A surface built from prolines, glycine and charged side chains poses a mixed chemical problem. Proline rings offer small nonpolar patches, exposed backbone needs hydrogen-bond partners, and charged groups must be compensated if they lose their water. The site considered here, on a bacterial DUF5666 domain-containing protein, had all three features.

Target sequence: MLRMSLALFLIATPAFAHHGWGGQEEAVTSLTGTVVQGVSMAGPHATMTIKVANDVWDLTLAPPPRAERAGLKEGLIPVGATVMVRGNRNLDHAKHEMKTIYIKHGAAEYHVYPDRE

Starting binder, a helical miniprotein of 67 residues: EPPPPRAELRVVARNPYYRPLFEEYLRLLRQGFTPETARRRIAARLRANGDYDDDTEEILRDLAALA

Structure prediction before any mutation:
């Protein structure tokens, strides 16, 4: 009885298992696309948008101080640039949204969340 | 040469979300709270408002380092 209850409790809290990135897949997805809007530091997190085929993806890049430590800043990656990104996409695949852990622009690499790579 | 101290501070100072948090932090320090207690009071308010996540603790440590 107690062992069954404990196991059910652990199974019932899957969001805690991926450490607060709720709503995102645990698997890492890679995307290559063209920058539509460059890095913005204006909100609670840095953001960028890219076009992958016919889809526009909304990328969150971390809180601005972390994005800055990774080497990102506004104006650095121009609109029209080709980038490769890695991250955890939204579980709802109709939403083209990703919490981004890594960005590559030519030879430049930005390790936004190196521990999640 | 010592690193420039202020790149992250300029990001925080221009950000309408983080600037009020930094101002609150400085206000608590002027009232006599320690850096640790000031961070904990802000964190408690953010938790109560549903605004606390894994990145928030890092932000609060960054505010303390920037002050």
């Amino acid at each position: 009885m107690l062992r069954m209850s404990l196991a059910l409790f652990l199974i019932a809290t899957p969001a805690f298992a991926h450490h607060g990135w709720g709503g995102q897949e645990e698997a890492v997805t890679s995307l290559t696309g063209t920058v539509v809007q460059g890095v913005s530091m204006a909100g609670p997190h840095a953001t960028m948008t890219i076009k992958v085929a016919n889809d526009v993806w909304d990328l969150t890049l971390a809180p601005p101080p972390r994005a800055e430590r990774a080497g990102l800043k506004e104006g650095l990656i121009p609109v029209g640039a080709t980038v490769m990104v890695r991250g955890n996409r939204n579980l709802d695949h109709a939403k083209h949204e990703m919490k981004t852990i890594y960005i590559k622009h030519g030879a430049a690499e930005y390790h936004v969340y190196p521990d999640r790579e | 040469e010592p690193p420039p101290p202020r790149a992250e501070l300029r990001v925080v100072a221009r950000n309408p979300y983080y600037r009020p948090l930094f101002e609150e932090y400085l206000r608590l320090l002027r009232q006599g709270f320690t850096p640790e207690t000031a961070r904990r009071r802000i964190a408690a308010r953010l938790r109560a408002n549903g605004d606390y996540d894994d990145d928030t603790e890092e932000i609060l440590r960054d505010l303390a380092a920037l002050a």

The target presented a loop from Met41 to His45 and a run of three prolines, Pro63 to Pro65, leading into a helix bearing Arg66, Glu68 and Arg69. Its Trp21, Lys99, Tyr113 and Arg116 also lined the site. All structures and effects were computed, by comparing predicted interfaces, and none was measured. Each candidate was made from the best design so far, called the parent sequence, and judged against it.

The first candidate, D51V/D54E, changed two binder aspartates. Asp51, in a loop, had no steady contact, and Asp54, on helix 4, only grazed target His19, Gly20 and Trp21. It scored level with the parent sequence and was not kept. The longer Glu54 formed a salt bridge with target Arg116, and Val51 brushed target Pro44, His45 and Pro63. Binder Asn15, however, lost a hydrogen bond to the backbone of target Gly43, so gains and losses may have cancelled.

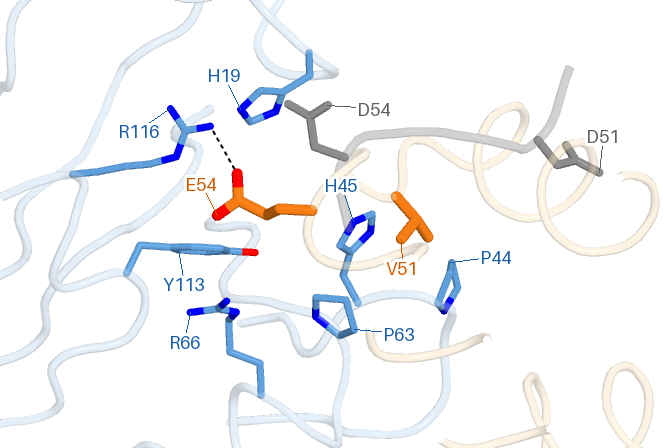
D51V and D54E near target Pro44, His45 and Arg116, with old side chains gray, new ones orange and target residues blue. Each close-up shows one of several predicted models, with close polar atoms joined by dashes; the text counts only contacts that most of the models share.

In V11I/E36A/R47D, only Val11 on helix 1 had been in steady contact, resting against target Pro64 and Glu68. The modelled interaction was essentially unchanged. Ile11 kept the same partners, suggesting room for an extra methyl group, while Ala36 and Asp47 on helix 3 stayed out of the interface.

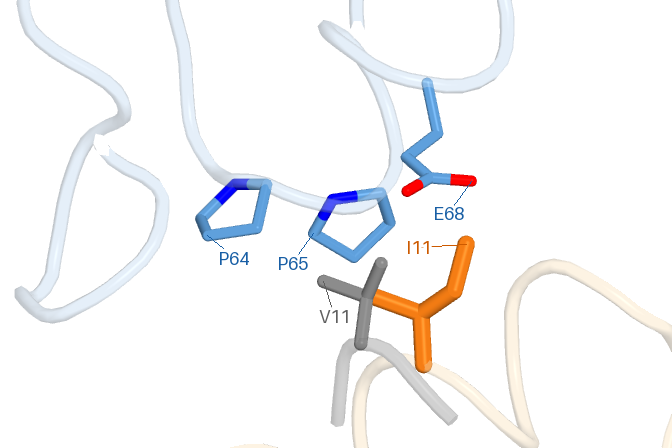
V11I beside target Pro64, Pro65 and Glu68.

D54E/I59L/D62I concentrated on helix 4, where Asp54 skimmed the target, Ile59 lay against target Pro63 and Asp62 paired with target Arg69. This candidate scored below the parent sequence and had no reliable docked position. Since D54E had been tolerated before, suspicion fell on the other two mutations.

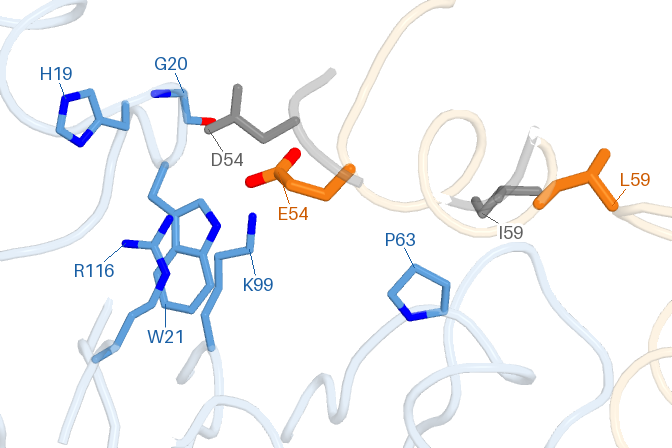
D54E and I59L laid onto the parent pose, with target Trp21, Pro63 and Arg116.

E8D/L26R/D62F altered both Glu8 and Asp62, each salt-bridged to target Arg69. Glu8 also leaned on target Glu68, whereas Leu26 on helix 2 touched nothing steadily. Predicted binding hardly moved. Asp8 retained its bridge and Phe62 settled on target Pro65, although binder Glu58 lost its own bridge to that arginine. Position 62 could apparently trade a charge pair for nonpolar contact.

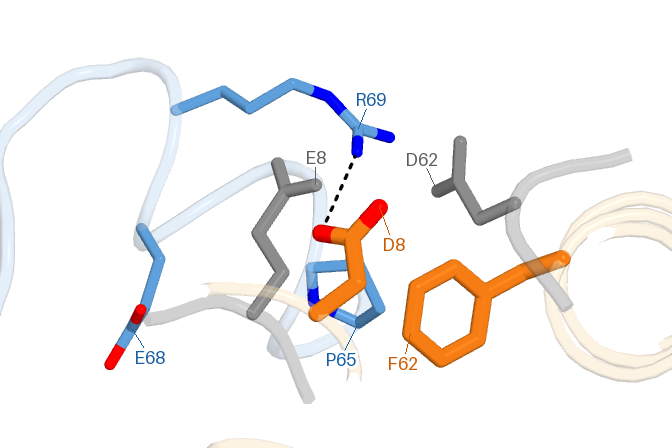
E8D and D62F near target Pro65, Glu68 and Arg69.

R14H/Y17S replaced Arg14, which had no steady partner, and Tyr17 on helix 2, which covered target Pro44. The pair was predicted to diminish binding, and no dependable pose emerged. Aromatic rings stack well on proline, and a small serine probably could not replace that surface, though R14H may have contributed.

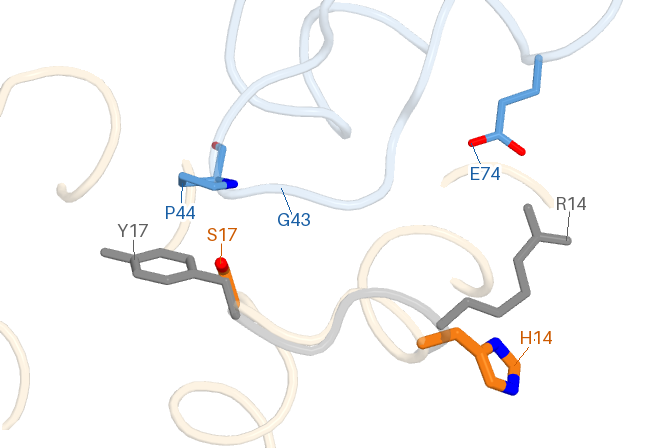
Y17S and R14H laid onto the parent pose, with target Gly43, Pro44 and Glu74.

E8D/T37E/D54E combined mutations at the Glu8 bridge to target Arg69, the noncontacting Thr37 on helix 3, and the glancing Asp54. The modelled interaction became stronger, and this candidate became the parent sequence. Glu54 reached target Arg116, lay against target Gly20 and Trp21, and hydrogen-bonded to that tryptophan's backbone. Asp8 exchanged its bridge for a backbone hydrogen bond with target Glu68, and Glu37 made no contact. Glutamate's extra reach plausibly helped, but both D54E and E8D had appeared in neutral candidates, so the combination seemed to matter.

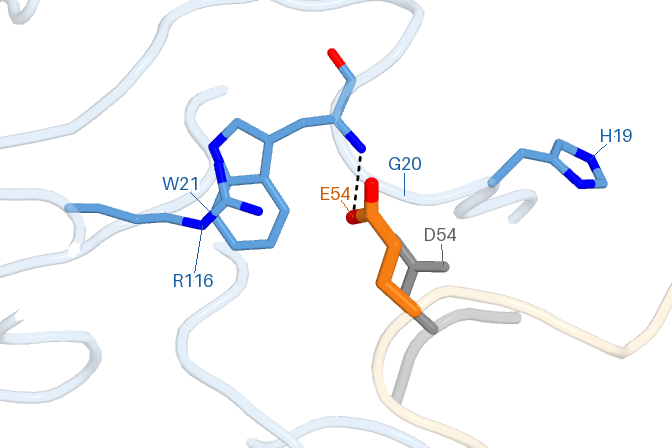
D54E with target His19, Gly20, Trp21 and Arg116.

D51V/D62I removed two carboxylates, Asp51 without a steady partner and Asp62 paired with target Arg69. It scored far above the parent sequence and replaced it. The binder shifted, placing Val51 against target His45 and Ile62 against target Pro65. Binder Pro16 now met target Ala42, binder Asn49 met target Pro44, and Asp8 regained target Arg69. Nonpolar side chains probably suited these ring surfaces because they cost less to strip of water. Neither mutation had brought a gain in its earlier combination, and the credit could not be divided.

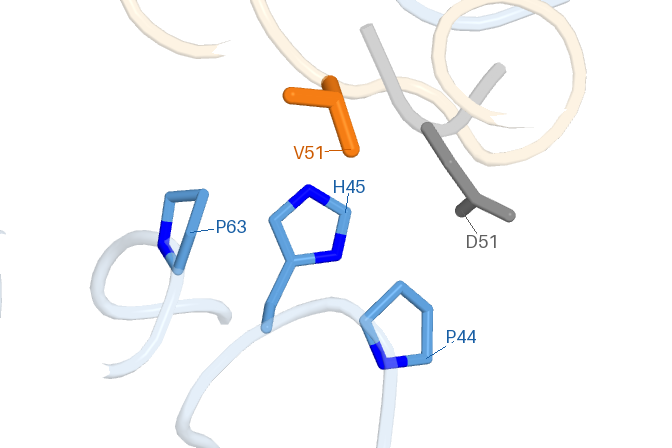
D51V near target Pro44, His45 and Pro63, with the old binder laid onto the new pose.

R47D/I59L reversed a charge outside the interface and rebranched Ile59, the partner of target Pro63. The modelled interaction grew much weaker. Leu59 touched both Pro63 and Pro65 of the target, but binder Val51 left target His45 and binder Tyr52 left target Arg116. Leucine's different shape may have displaced the neighboring loop, although R47D could have shared the blame.

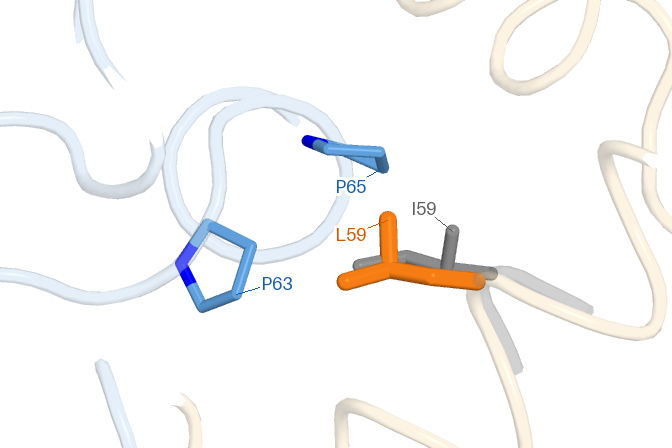
I59L against target Pro63 and Pro65.

A7K/N49D introduced charges at Ala7 on helix 1, by then without steady contact, and Asn49 on helix 3, which rested on target Pro44. Predicted binding fell sharply, leaving no trustworthy pose. A carboxylate is harder to bury against proline than an amide, which offered one explanation, but the lysine could not be cleared.

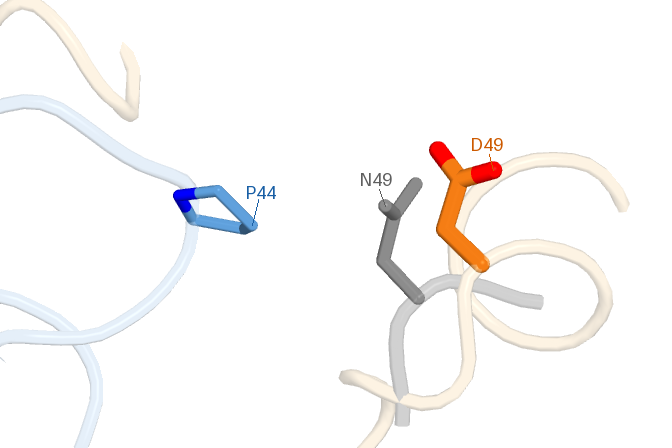
N49D laid onto the parent pose beside target Pro44.

In A7K/R47D, neither original residue had a steady target partner. The candidate scored far below the parent sequence. Lys7 merely brushed target Glu68, and Asp47 touched nothing. Binder Gly50 lost its backbone hydrogen bond to target Lys99, and Tyr52 again left target Arg116. The effect seemed indirect, as the mutated residues' own contacts did not explain it.

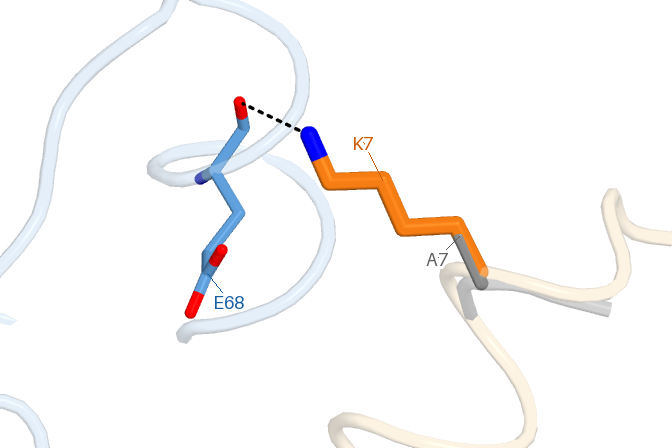
A7K near target Glu68.

L46M/I59L paired a change at the noncontacting Leu46 on helix 3 with another replacement of Ile59 over target Pro63. It was predicted to diminish binding greatly. Met46 stayed clear of the target, Leu59 again spanned target Pro63 and Pro65, and Val51 lost target His45. Every candidate containing Leu59 had now fared poorly, suggesting that isoleucine's branching fitted better, even though leucine touched more.

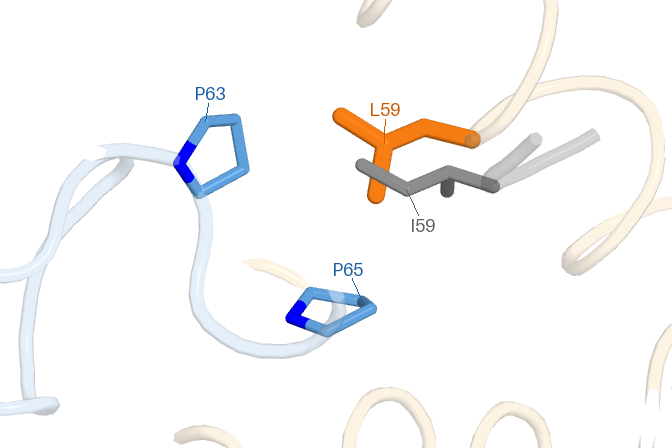
I59L with target Pro63 and Pro65.

Y17F/Y18Q altered adjacent tyrosines on helix 2. Tyr17 covered target Gly43 and Pro44, while Tyr18 touched target Pro44 and Pro64 and hydrogen-bonded to the Pro44 backbone. The modelled interaction weakened greatly, and the binder adopted a different pose. Phe17 moved to target Thr60 and Lys99. Gln18 lay against target Pro44 and His45, bonding to the histidine's backbone. The tyrosines had probably helped set the orientation by combining ring packing with a well-placed hydrogen bond.

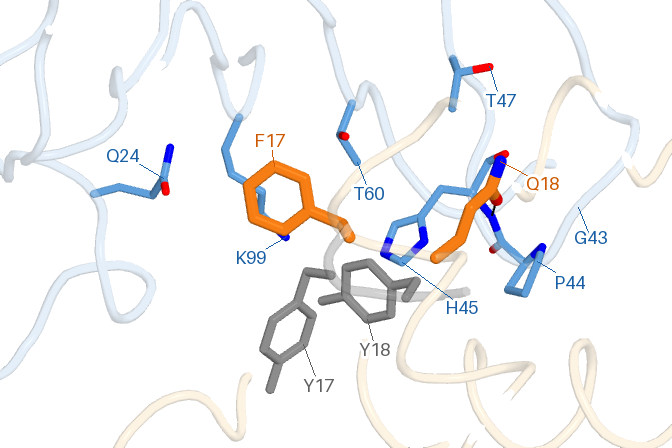
Y17F and Y18Q near target Pro44, His45, Thr60 and Lys99, with the old binder laid onto the new pose.

A7K/R10E/N49D changed two noncontacting helix 1 residues along with Asn49, the neighbor of target Pro44. It scored below the parent sequence. In a shifted pose, Asp49 and Glu10 had no steady partners and Lys7 only grazed target Glu68. Binder Arg14 gained a bridge to that glutamate, but Gly50 and Tyr52 let go of target Lys99, and Tyr52 of target Tyr113. The new charge pair apparently could not compensate for the loosened loop.

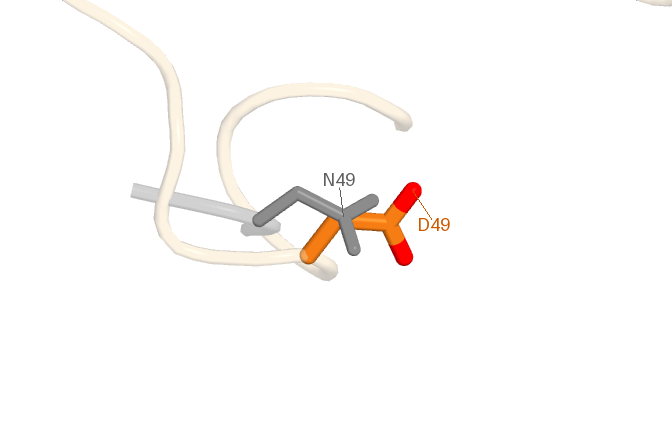
N49D, with the old binder laid onto the new pose and no target residue near enough to draw.

V11I/L46M enlarged Val11, now nestled against target Pro64, Pro65 and Glu68, and replaced the noncontacting Leu46. The pair was predicted to boost binding and was carried forward. Ile11 kept all three partners, Met46 had none, and Asn15 recovered its hydrogen bond to target Gly43. Isoleucine may have filled the shifted interface better than it had the original, though an indirect effect of Met46 remained possible. Val51 lost target His45 here too, so that loss alone was unlikely to explain the Leu59 results.

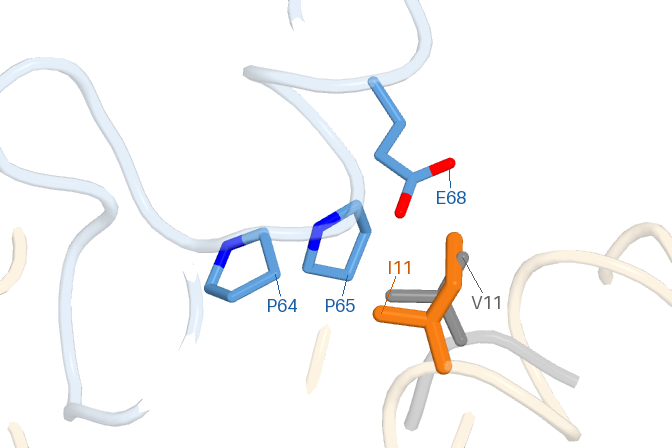
V11I against target Pro64, Pro65 and Glu68.

Y52A/D55N changed two well-connected residues. Tyr52 lay against target Lys99, Tyr113 and Arg116. Asp55 touched target Pro63, hydrogen-bonded to target Tyr113 and formed a salt bridge with target Arg66. The candidate scored far lower and could not be placed with confidence. Removing an aromatic ring and a charge together probably dismantled this cluster, although their separate costs were unknown.

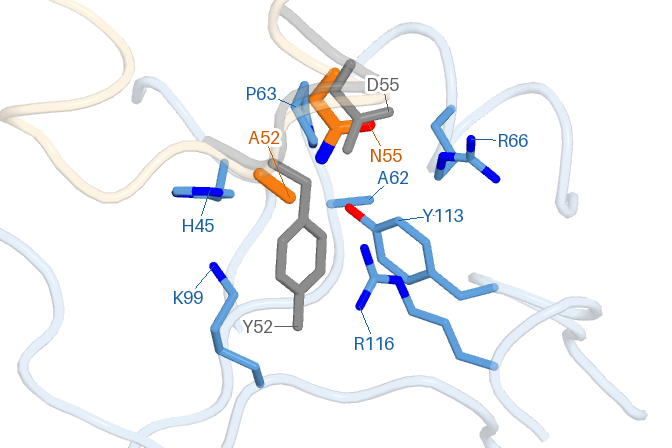
D55N and Y52A laid onto the parent pose, with target Pro63, Arg66, Lys99, Tyr113 and Arg116.

N49D/E54D put aspartate in place of both Asn49, on target Pro44, and Glu54, paired with target Arg116. The modelled interaction became much weaker. Neither aspartate held a contact, and Gly50 and Tyr52 lost target Lys99 and Arg116, respectively. Asp54 appeared too short for the bridge, while Asp49 again seemed ill suited to the proline.

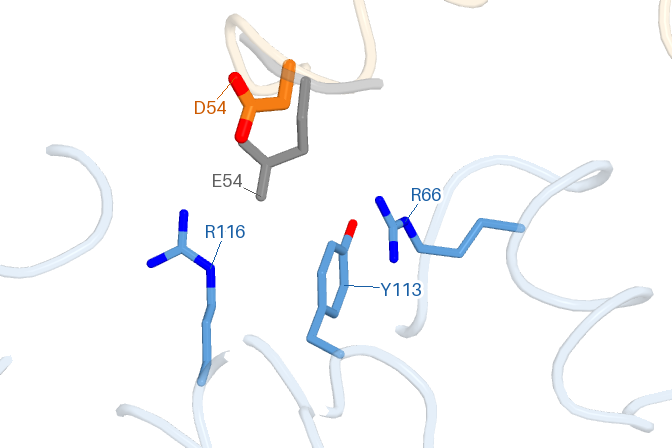
E54D near target Arg66, Tyr113 and Arg116.

A48E/N49V/E54K revisited the same contacts, Asn49 with target Pro44 and Glu54 with target Arg116, and added a change at Ala48, which skimmed target Trp21. Predicted binding stayed about the same, and the parent sequence was retained. Val49 preserved the proline contact, while Glu48 and Lys54 had no steady partners. Tyr52 gained target Trp21 and lost target Lys99. The Glu54 bridge thus seemed dispensable in this setting, making the charge at position 49 the likelier fault in the previous candidate.

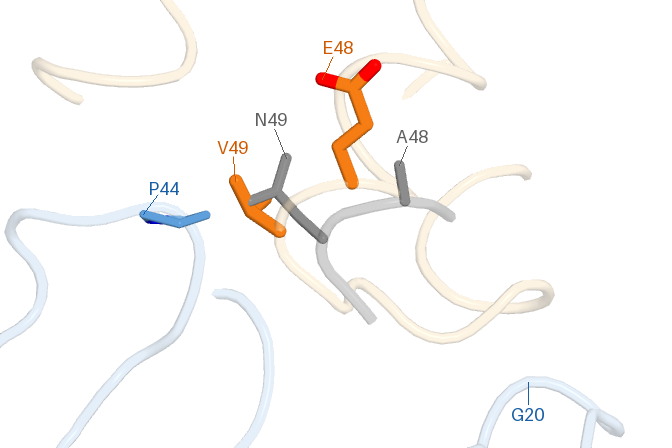
N49V and A48E near target Gly20 and Pro44.

The best design overall was therefore the one produced by V11I/L46M, carrying E8D/V11I/T37E/L46M/D51V/D54E/D62I relative to the start. It scored far above the starting binder, with a confidently predicted interface.

Final sequence: EPPPPRADLRIVARNPYYRPLFEEYLRLLRQGFTPEEARRRIAARMRANGVYDEDTEEILRILAALA

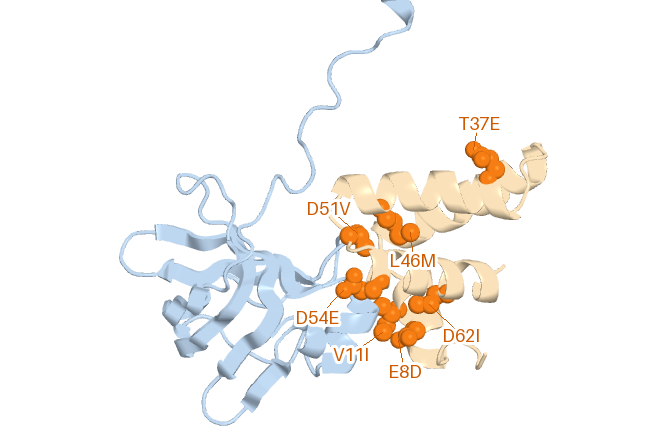
The final complex, with the target pale blue, the binder pale orange and side chains that differ from the start as orange spheres.

For this target, the predictions favored covering the prolines with uncharged, well-fitted side chains. Isoleucines at binder positions 11, 59 and 62 lay along target Pro63 to Pro65. Tyr17, Tyr18 and a neutral residue at position 49, asparagine or valine, surrounded target Pro44, while Asn15 and Tyr18 hydrogen-bonded to that loop's backbone. In the binder's loop before helix 4, the favored arrangement had valine at 51, the Gly50 backbone bonded to target His45 and Lys99, and Tyr52 against target Lys99, Tyr113 and Arg116. Acidic side chains fitted where they met target arginines: Asp55 at Arg66, Glu58 at Arg69 and, less critically, Glu54 at Arg116.

The predictions disfavored candidates with aspartate at 49, leucine at 59 or lysine at 7, and those that stripped away the interface tyrosines or Asp55. Reversing the charge at 47 was also suspect in the later pose. Because these mutations always came in combination, the preferences were inferences, firmest where the same outcome recurred with different partners.